Stepwise substitutions in a nanobody modelled against a FaeA-like protein

The target was a FaeA-like protein from Enterobacterales, and the sequence used may be one domain of it. The binder was a nanobody of 123 residues. The structures and the effect of every substitution were computed, not measured by experiment. Whether any of these designs really binds is unknown. Residues are numbered sequentially along each chain shown.

Target sequence: MTLHSSPVHTSQYPLYCDILITLRTLIPRQSKGQIIPPQDVWVTTRQISDAHDISIYKARLLLLDLVKLGLVIVSDGPVNNSLRWYPRQD

Starting nanobody sequence: QVQLQESGGGLVQAGGSLRLSCAASGQTFGIVLMGWFRQAPGKEREFVALIFWDDGATYYADSVQGRFTISRDNAETTVYLQMNSLKPEDTAVYYCAAFYRPRGPGGRSELYWGQGTQVTVSS

Computed backbone of the complex, before any changes:
């Protein structure tokens, strides 16, 4: 059974943008060509929740939307009991 | 506050290329990133590409990665989308978008849209 993929509504993009900016701010800039850092230093859901004054549940849903959009990558499972998030670099 | 004007759309055969342009005017110094979205008939508007204004970092939807390139003019508030290896499924109205951050504490990003430019890719 194919579930309807929920389309990402354009009204959410300002908040997605704010979260993406926060992710880029929380992760130190790397020199050109640097390898993505280990997942244990990626951003936690709590950091996003705190930065935007939203629930952890809402922060997780928004971050998953950003993964679906290809703008964020998520850790290979919980790291120290939380998923970790990193802004995708191209 | 911010006005966006797209250009460069048209009809092209599959495998061809087009270059879209989007010029921003008005209160442009508050723009934090710009990008392109597209909307095919009967579908939701979808993300295509973004470019951050501060460092030029770029992001692409998986469906266009490797075929489309977003870039900007350093001297003007203008972004471009170079579309190569076009496919019929790229047929859509392409919209320029600008994310503007108002000054002051607690400001949230505001999203501005252009009028759209039609891209039609024939087989």
């Amino acid at each position: 059974m194919t579930l309807h993929s929920s389309p990402v509504h354009t009204s959410q993009y300002p908040l997605y943008c704010d979260i993406l900016i926060t992710l880029r701010t929380l992760i130190p800039r790397q020199s050109k060509g640097q390898i993505i850092p280990p997942q244990d230093v990626w951003v936690t859901t709590r950091q996003i929740s705190d930065a935007h004054d939203i629930s952890i549940y809402k922060a997780r849903l928004l971050l998953l939307d950003l993964v679906k959009l290809g703008l964020v990558i998520v850790s290979d499972g919980p790291v120290n009991n939380s998923l970790r998030w990193y802004p995708r670099q191209d | 506050q911010v006005q966006l004007q797209e250009s460069g759309g048209g009809l092209v055969q599959a495998g061809g290329s087009l270059r879209l342009s989007c010029a921003a005017s008005g209160q442009t110094f508050g723009i934090v990133l710009m990008g392109w979205f597209r909307q095919a008939p009967g579908k939701e508007r979808e993300f295509v590409a973004l470019i951050f204004w501060d460092d030029g970092a770029t992001y692409y939807a998986d469906s266009v990665q490797g075929r489309f390139t977003i870039s900007r003019d350093n001297a003007e508030t203008t972004v471009y989308l170079q579309m190569n290896s076009l496919k019929p499924e790229d047929t859509a109205v392409y919209y320029c978008a600008a994310f503007y951050r108002p000054r002051g504490p607690g400001g949230r990003s505001e999203l501005y849209w252009g009028q759209g430019t039609q891209v039609t890719v024939s087989s």

In the starting model, the nanobody lay across a helical face of the target and a neighboring strand and loop near its C-terminus. Binder F99, in CDR3, packed against target Y13, P14 and C17, while L33 in CDR1 also met C17. In CDR2, F52 lay against target L20 and R24, D54 and D55 formed salt bridges with R24 and R29, and Y59 packed on L71 and R88 and hydrogen-bonded to the R88 backbone. Binder R101 paired with target D18, and D62 with R88. Framework residues F37 and F47 covered Y13, with F47 also reaching L69 and L71.

The first step made two substitutions, F52Y and F99Y, and the modelled interaction got weaker. Y52 kept its packing on target R24 but lost L20. Y99 gained hydrogen bonds to D18 and to the P14 backbone, but no longer packed on Y13, and binder S109 lost its own hydrogen bonds to D18. The added hydroxyls may have suited these largely apolar contacts poorly, though the two changes cannot be separated. The starting design remained the baseline.

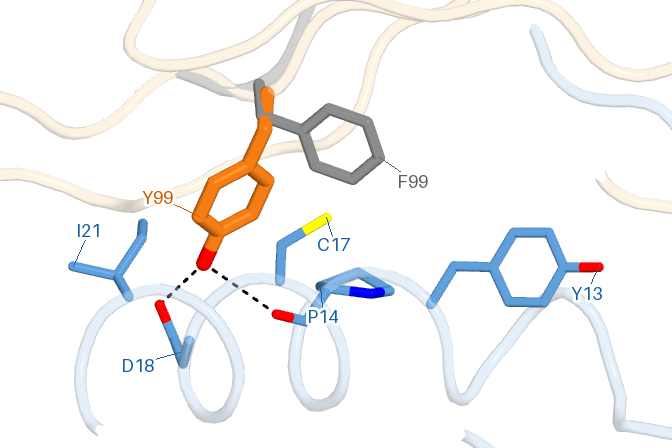
Close-up of F99Y, with the old side chain in gray, the new one in orange and target residues Y13, P14, C17, D18 and I21 in blue. Throughout, dashed lines are the polar contacts of just the one model drawn; the discussion ignores those that don't recur across predictions.

The second step was F52L, alone, and computed binding went up. The smaller leucine still packed on target R24 but gave up L20, and the neighboring D54 lost its salt bridge with R24. Elsewhere, L33 gained packing on I21, and Y59 gained a hydrogen bond to R24. This mixture of losses and gains does not clearly account for the improvement. F52L was carried forward into the new baseline.

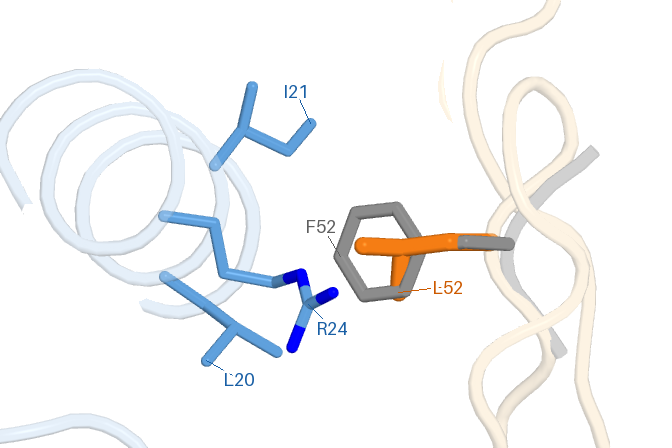
Close-up of F52L beside target residues L20, I21 and R24.

The third step paired Y59N with R101P, and the result scored far below the baseline. Y59 had packed on target L20, L71 and R88, with hydrogen bonds to R24 and the R88 backbone; N59 kept only L71 and the R88 backbone bond. R101 had held a salt bridge with D18, packed on I21 and hydrogen-bonded to T22, whereas P101 made no lasting contact. Proline has no charge to offer D18, which probably contributed, but the share of each substitution is unknown. Neither was kept.

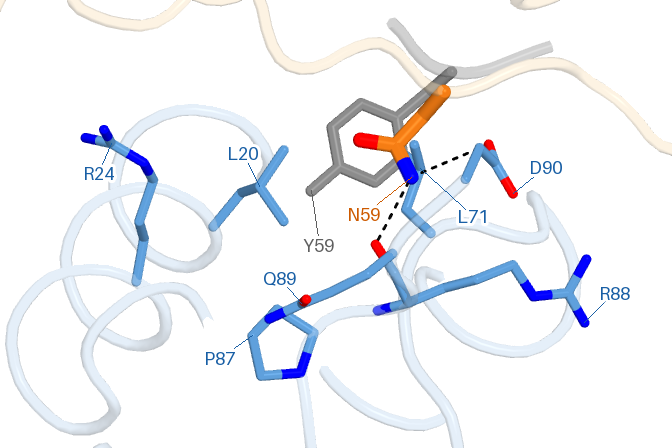
Close-up of Y59N with target residues L20, R24, L71, P87, R88, Q89 and D90.

The fourth step tested Y59F, which was predicted to bind worse than the baseline. The ring stayed packed on target L20, L71 and R88 and added P87 and Q89. What disappeared were the hydrogen bonds to R24 and to the R88 backbone. As phenylalanine differs from tyrosine only in lacking the hydroxyl, those polar contacts probably mattered more than the extra packing. Y59 stayed.

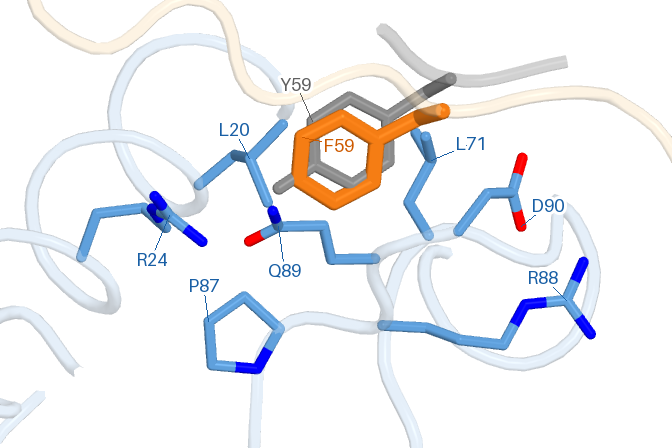
Close-up of Y59F with target residues L20, R24, L71, P87, R88, Q89 and D90.

The fifth step combined A57M in CDR2 with Y100R in CDR3, and the pair was computed to be favorable. A57 had made only slight contact with target R24; the longer M57 packed on Q89. Position 100 had no lasting contact with the target as either tyrosine or arginine. The new methionine packing may have helped, but the pair was never split, so R100 cannot be ruled out as a contributor. Both substitutions joined L52 in the baseline.

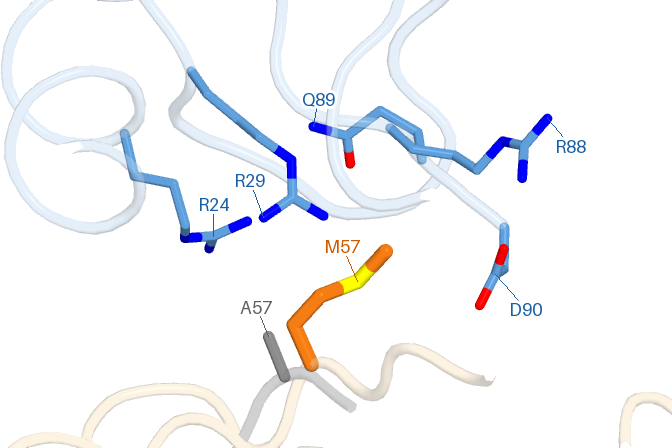
Close-up of A57M with target residues R24, R29, R88, Q89 and D90.

The sixth step introduced L52F together with R103P, and the modelled interaction became much weaker. F52 packed on target L20 as well as R24, and S109 regained hydrogen bonds to D18. Against that, L33 lost I21, and the backbones of R45 and F47 lost their hydrogen bonds to Y13. Position 103 had no lasting contact with the target before or after. The contacts do not settle which change did the harm, and the baseline was unchanged.

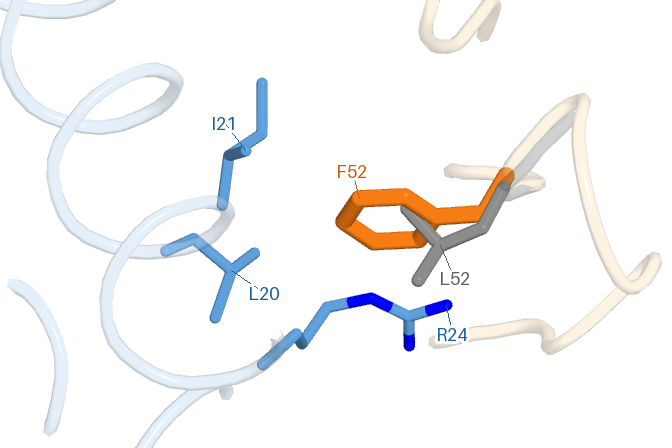
Close-up of L52F, from the step that also carried R103P, with target residues L20, I21 and R24.

The seventh step made L52F alone, and computed binding again went down by a large margin. F52 packed on target L20, I21 and R24, more than L52 had managed with R24 alone. R101, however, lost hydrogen bonds to T22 and to the D18 backbone. More local packing did not bring a better prediction here, and the contacts only partly suggest why. L52 was retained.

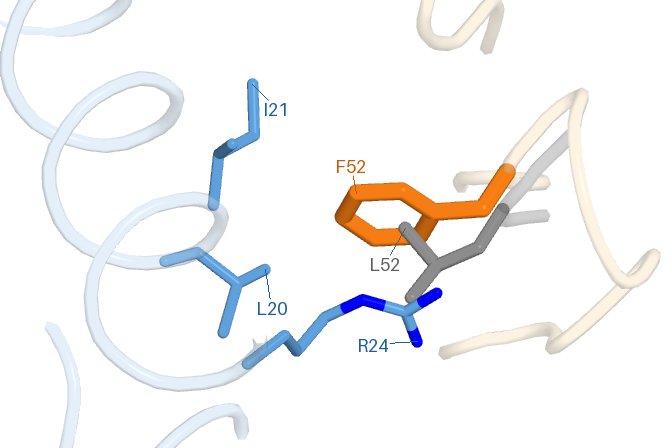
Close-up of L52F as a single substitution, with target residues L20, I21 and R24.

The eighth step, L52M, scored below the baseline, by a plain rather than a large margin. M52 held the same packing on target R24 as leucine. The losses lay elsewhere: L33 came away from I21, and R101 lost its hydrogen bonds to T22 and the D18 backbone. Methionine is more flexible than leucine, which may have made this region less well ordered. L52 stayed in place.

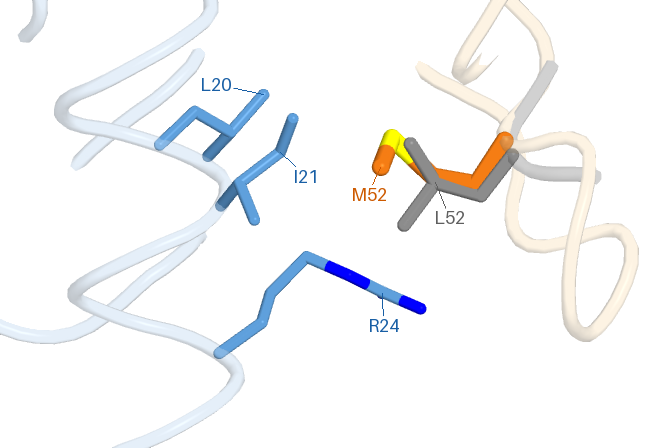
Close-up of L52M with target residues L20, I21 and R24.

The ninth step replaced a CDR1 residue, L33P, and was computed to be strongly unfavorable. L33 had packed on target C17 and I21. The variant could not be placed reliably on the target, so its own contacts are unknown. Proline is smaller than leucine and stiffens the backbone, either of which could have disturbed this apolar contact. L33 was kept.

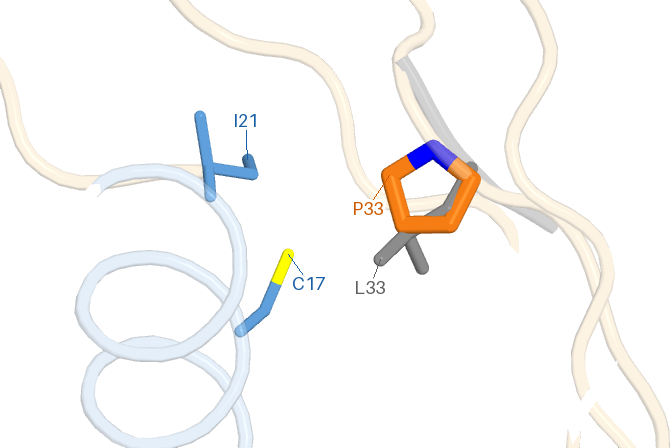
Close-up of L33P with target residues C17 and I21.

The tenth step joined Y59R to S109E, and the double variant was predicted to bind far worse. Y59 had packed on target L71 and R88 and hydrogen-bonded to R24 and the R88 backbone; S109 had only grazed D18. No trustworthy placement emerged for the variant. Even so, R59 would bring positive charge near R24 and R88, and E109 negative charge near D18, so repulsion is a reasonable inference for both. Their separate effects remain unknown, and neither was adopted.

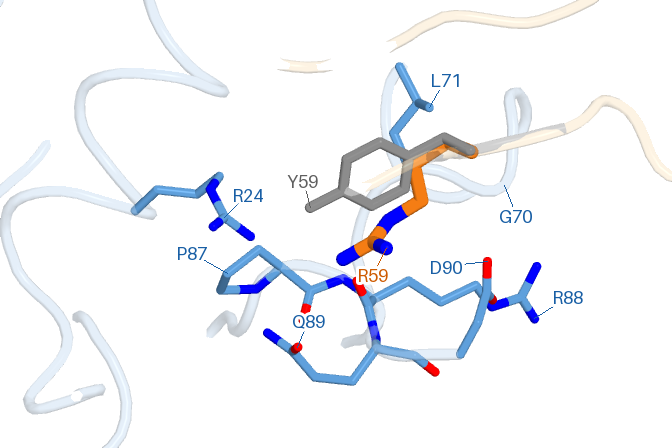
Close-up of Y59R, laid onto the earlier design's pose, with target residues R24, G70, L71, P87, R88, Q89 and D90.

The eleventh step, M57I, brought a large drop in computed binding. M57 had packed on target Q89, whereas I57 made only marginal contact with R24 and D90. Isoleucine is shorter, so the likeliest reading is that it could not replace methionine's reach to Q89. M57 remained in the baseline.

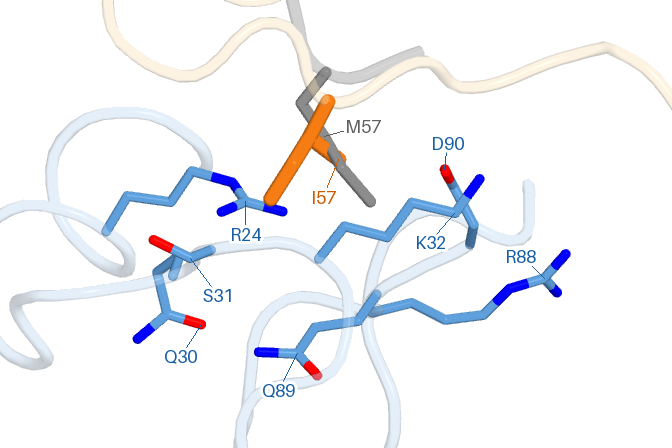
Close-up of M57I with target residues R24, Q30, S31, K32, R88, Q89 and D90.

The twelfth step combined D55E and T58P, and it scored far below the baseline. E55 preserved the salt bridges with target R24 and R29 and even packed on R29, so lost charge pairing at this position does not explain the result. Position 58 had no lasting contact in either form. Proline limits backbone freedom, which may have strained CDR2, but the pair leaves that unproven. D55 and T58 were both retained.

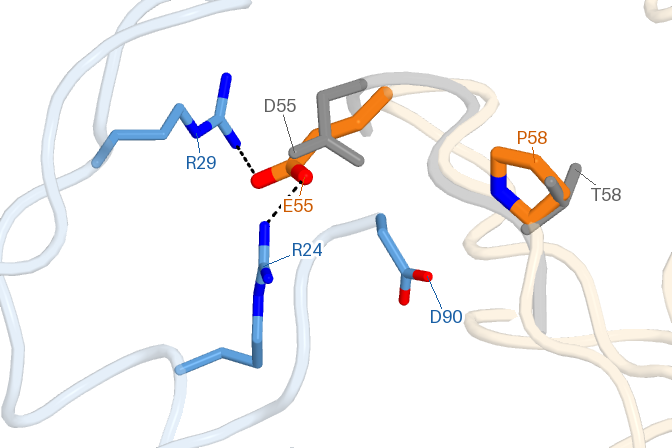
Close-up of D55E and T58P with target residues R24, R29 and D90.

The thirteenth step changed V32M and F99I together, and the modelled interaction got much weaker. V32 had packed on target I21, and F99 on P14, C17 and D18. The variant had no dependable pose from which to read new contacts. Loss of the aromatic ring at position 99 may have cost packing, although V32M could equally have contributed. The baseline kept V32 and F99.

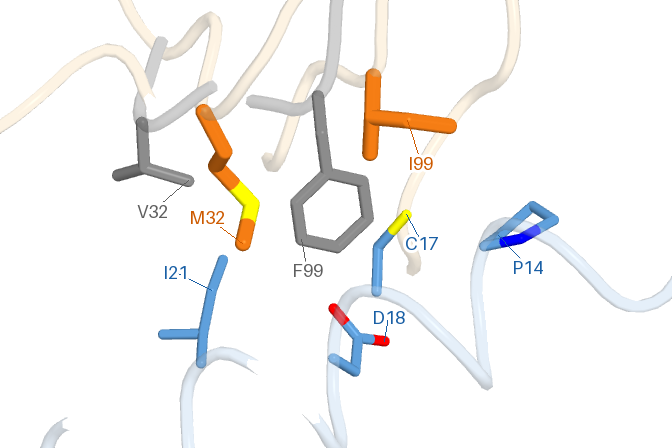
Close-up of F99I and V32M with target residues P14, C17, D18 and I21.

The fourteenth step, L111F, left computed binding essentially unchanged. L111 had packed on target Y13 and P14; F111 kept both and added C17, while F47 gained L69. Both side chains are apolar, which may be why the site tolerated the exchange. With no gain to record, L111 was kept.

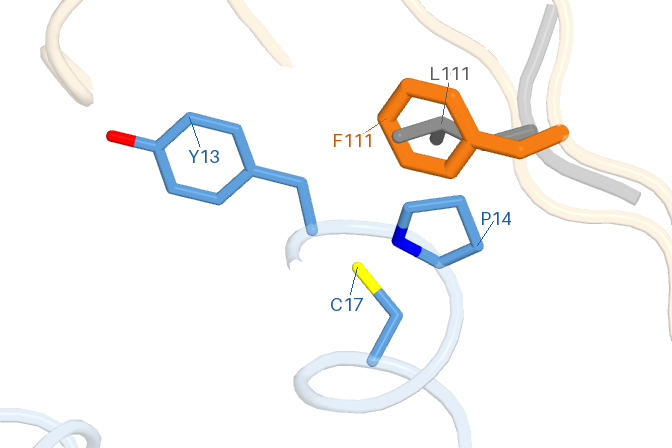
Close-up of L111F with target residues Y13, P14 and C17.

The fifteenth step brought L33P and L52F together, and the pair was predicted to bind better than the baseline. P33 kept its packing on target C17 but gave up I21, which F52 now covered along with L20 and R24. F99 also regained Y13, and the S109 backbone hydrogen-bonded to D18. Each substitution alone had been strongly unfavorable in this same background, so the predicted benefit belonged to the combination. The smaller proline may have left room for the larger ring. Both were carried forward, with M57 and R100 still present.

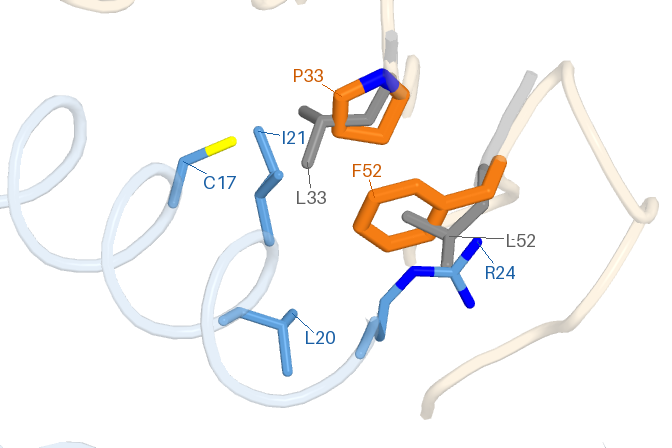
Close-up of L52F and L33P with target residues C17, L20, I21 and R24.

The sixteenth step made F52H and D55L, and it was computed to be far less favorable than the baseline. F52 had packed on target L20, I21 and R24, and D55 had formed a salt bridge with R24. The variant's placement was too uncertain to interpret. L55 carries no charge to pair with R24, and H52 is more polar than phenylalanine; either could have hurt. Neither was kept.

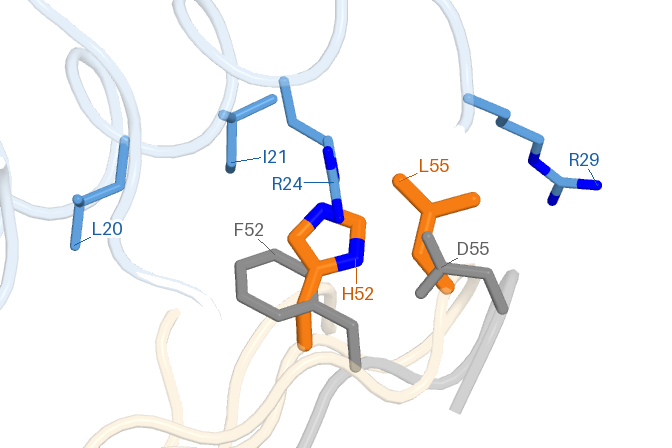
Close-up of F52H and D55L with target residues L20, I21, R24 and R29.

The best design overall was therefore the one from the fifteenth step. It differed from the starting nanobody by L33P, A57M and Y100R, with position 52 back to its original phenylalanine, and its computed binding was far above the start.

Sequence of the best design: QVQLQESGGGLVQAGGSLRLSCAASGQTFGIVPMGWFRQAPGKEREFVALIFWDDGMTYYADSVQGRFTISRDNAETTVYLQMNSLKPEDTAVYYCAAFRRPRGPGGRSELYWGQGTQVTVSS

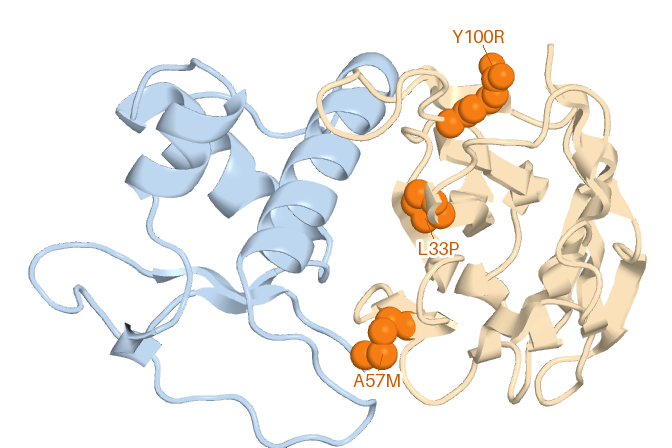
The whole complex of the best design, with the target in pale blue, the binder in pale orange and the side chains that differ from the start as orange spheres.

Taken together, the predictions favor a binder that meets the target's helical face with apolar side chains and its arginines with acids. Position 99 appears to want phenylalanine against Y13, P14 and C17, although tyrosine and isoleucine were tested there only alongside other changes. Position 111 accepts leucine or phenylalanine. Position 52 calls for an apolar side chain near L20, I21 and R24, but the best choice depends on position 33: leucine was preferred beside L33, and phenylalanine beside P33. These two positions are best designed together.

At position 59, tyrosine is favored because it combines packing on L71 and R88 with hydrogen bonds; losing the hydroxyl alone was predicted to weaken binding. Position 57 favors methionine, which reaches Q89, over the shorter isoleucine. Acids at 54, 55 and 62 suit R24 and R88, and R101 suits D18, though the evidence from substitutions at 55 and 101 comes only from paired changes, and 54 and 62 were never varied. The predictions advise against adding positive charge near R24 and R88, negative charge near D18, or proline in the binding loops without a compensating change, with the caution that several of these warnings also rest on paired substitutions.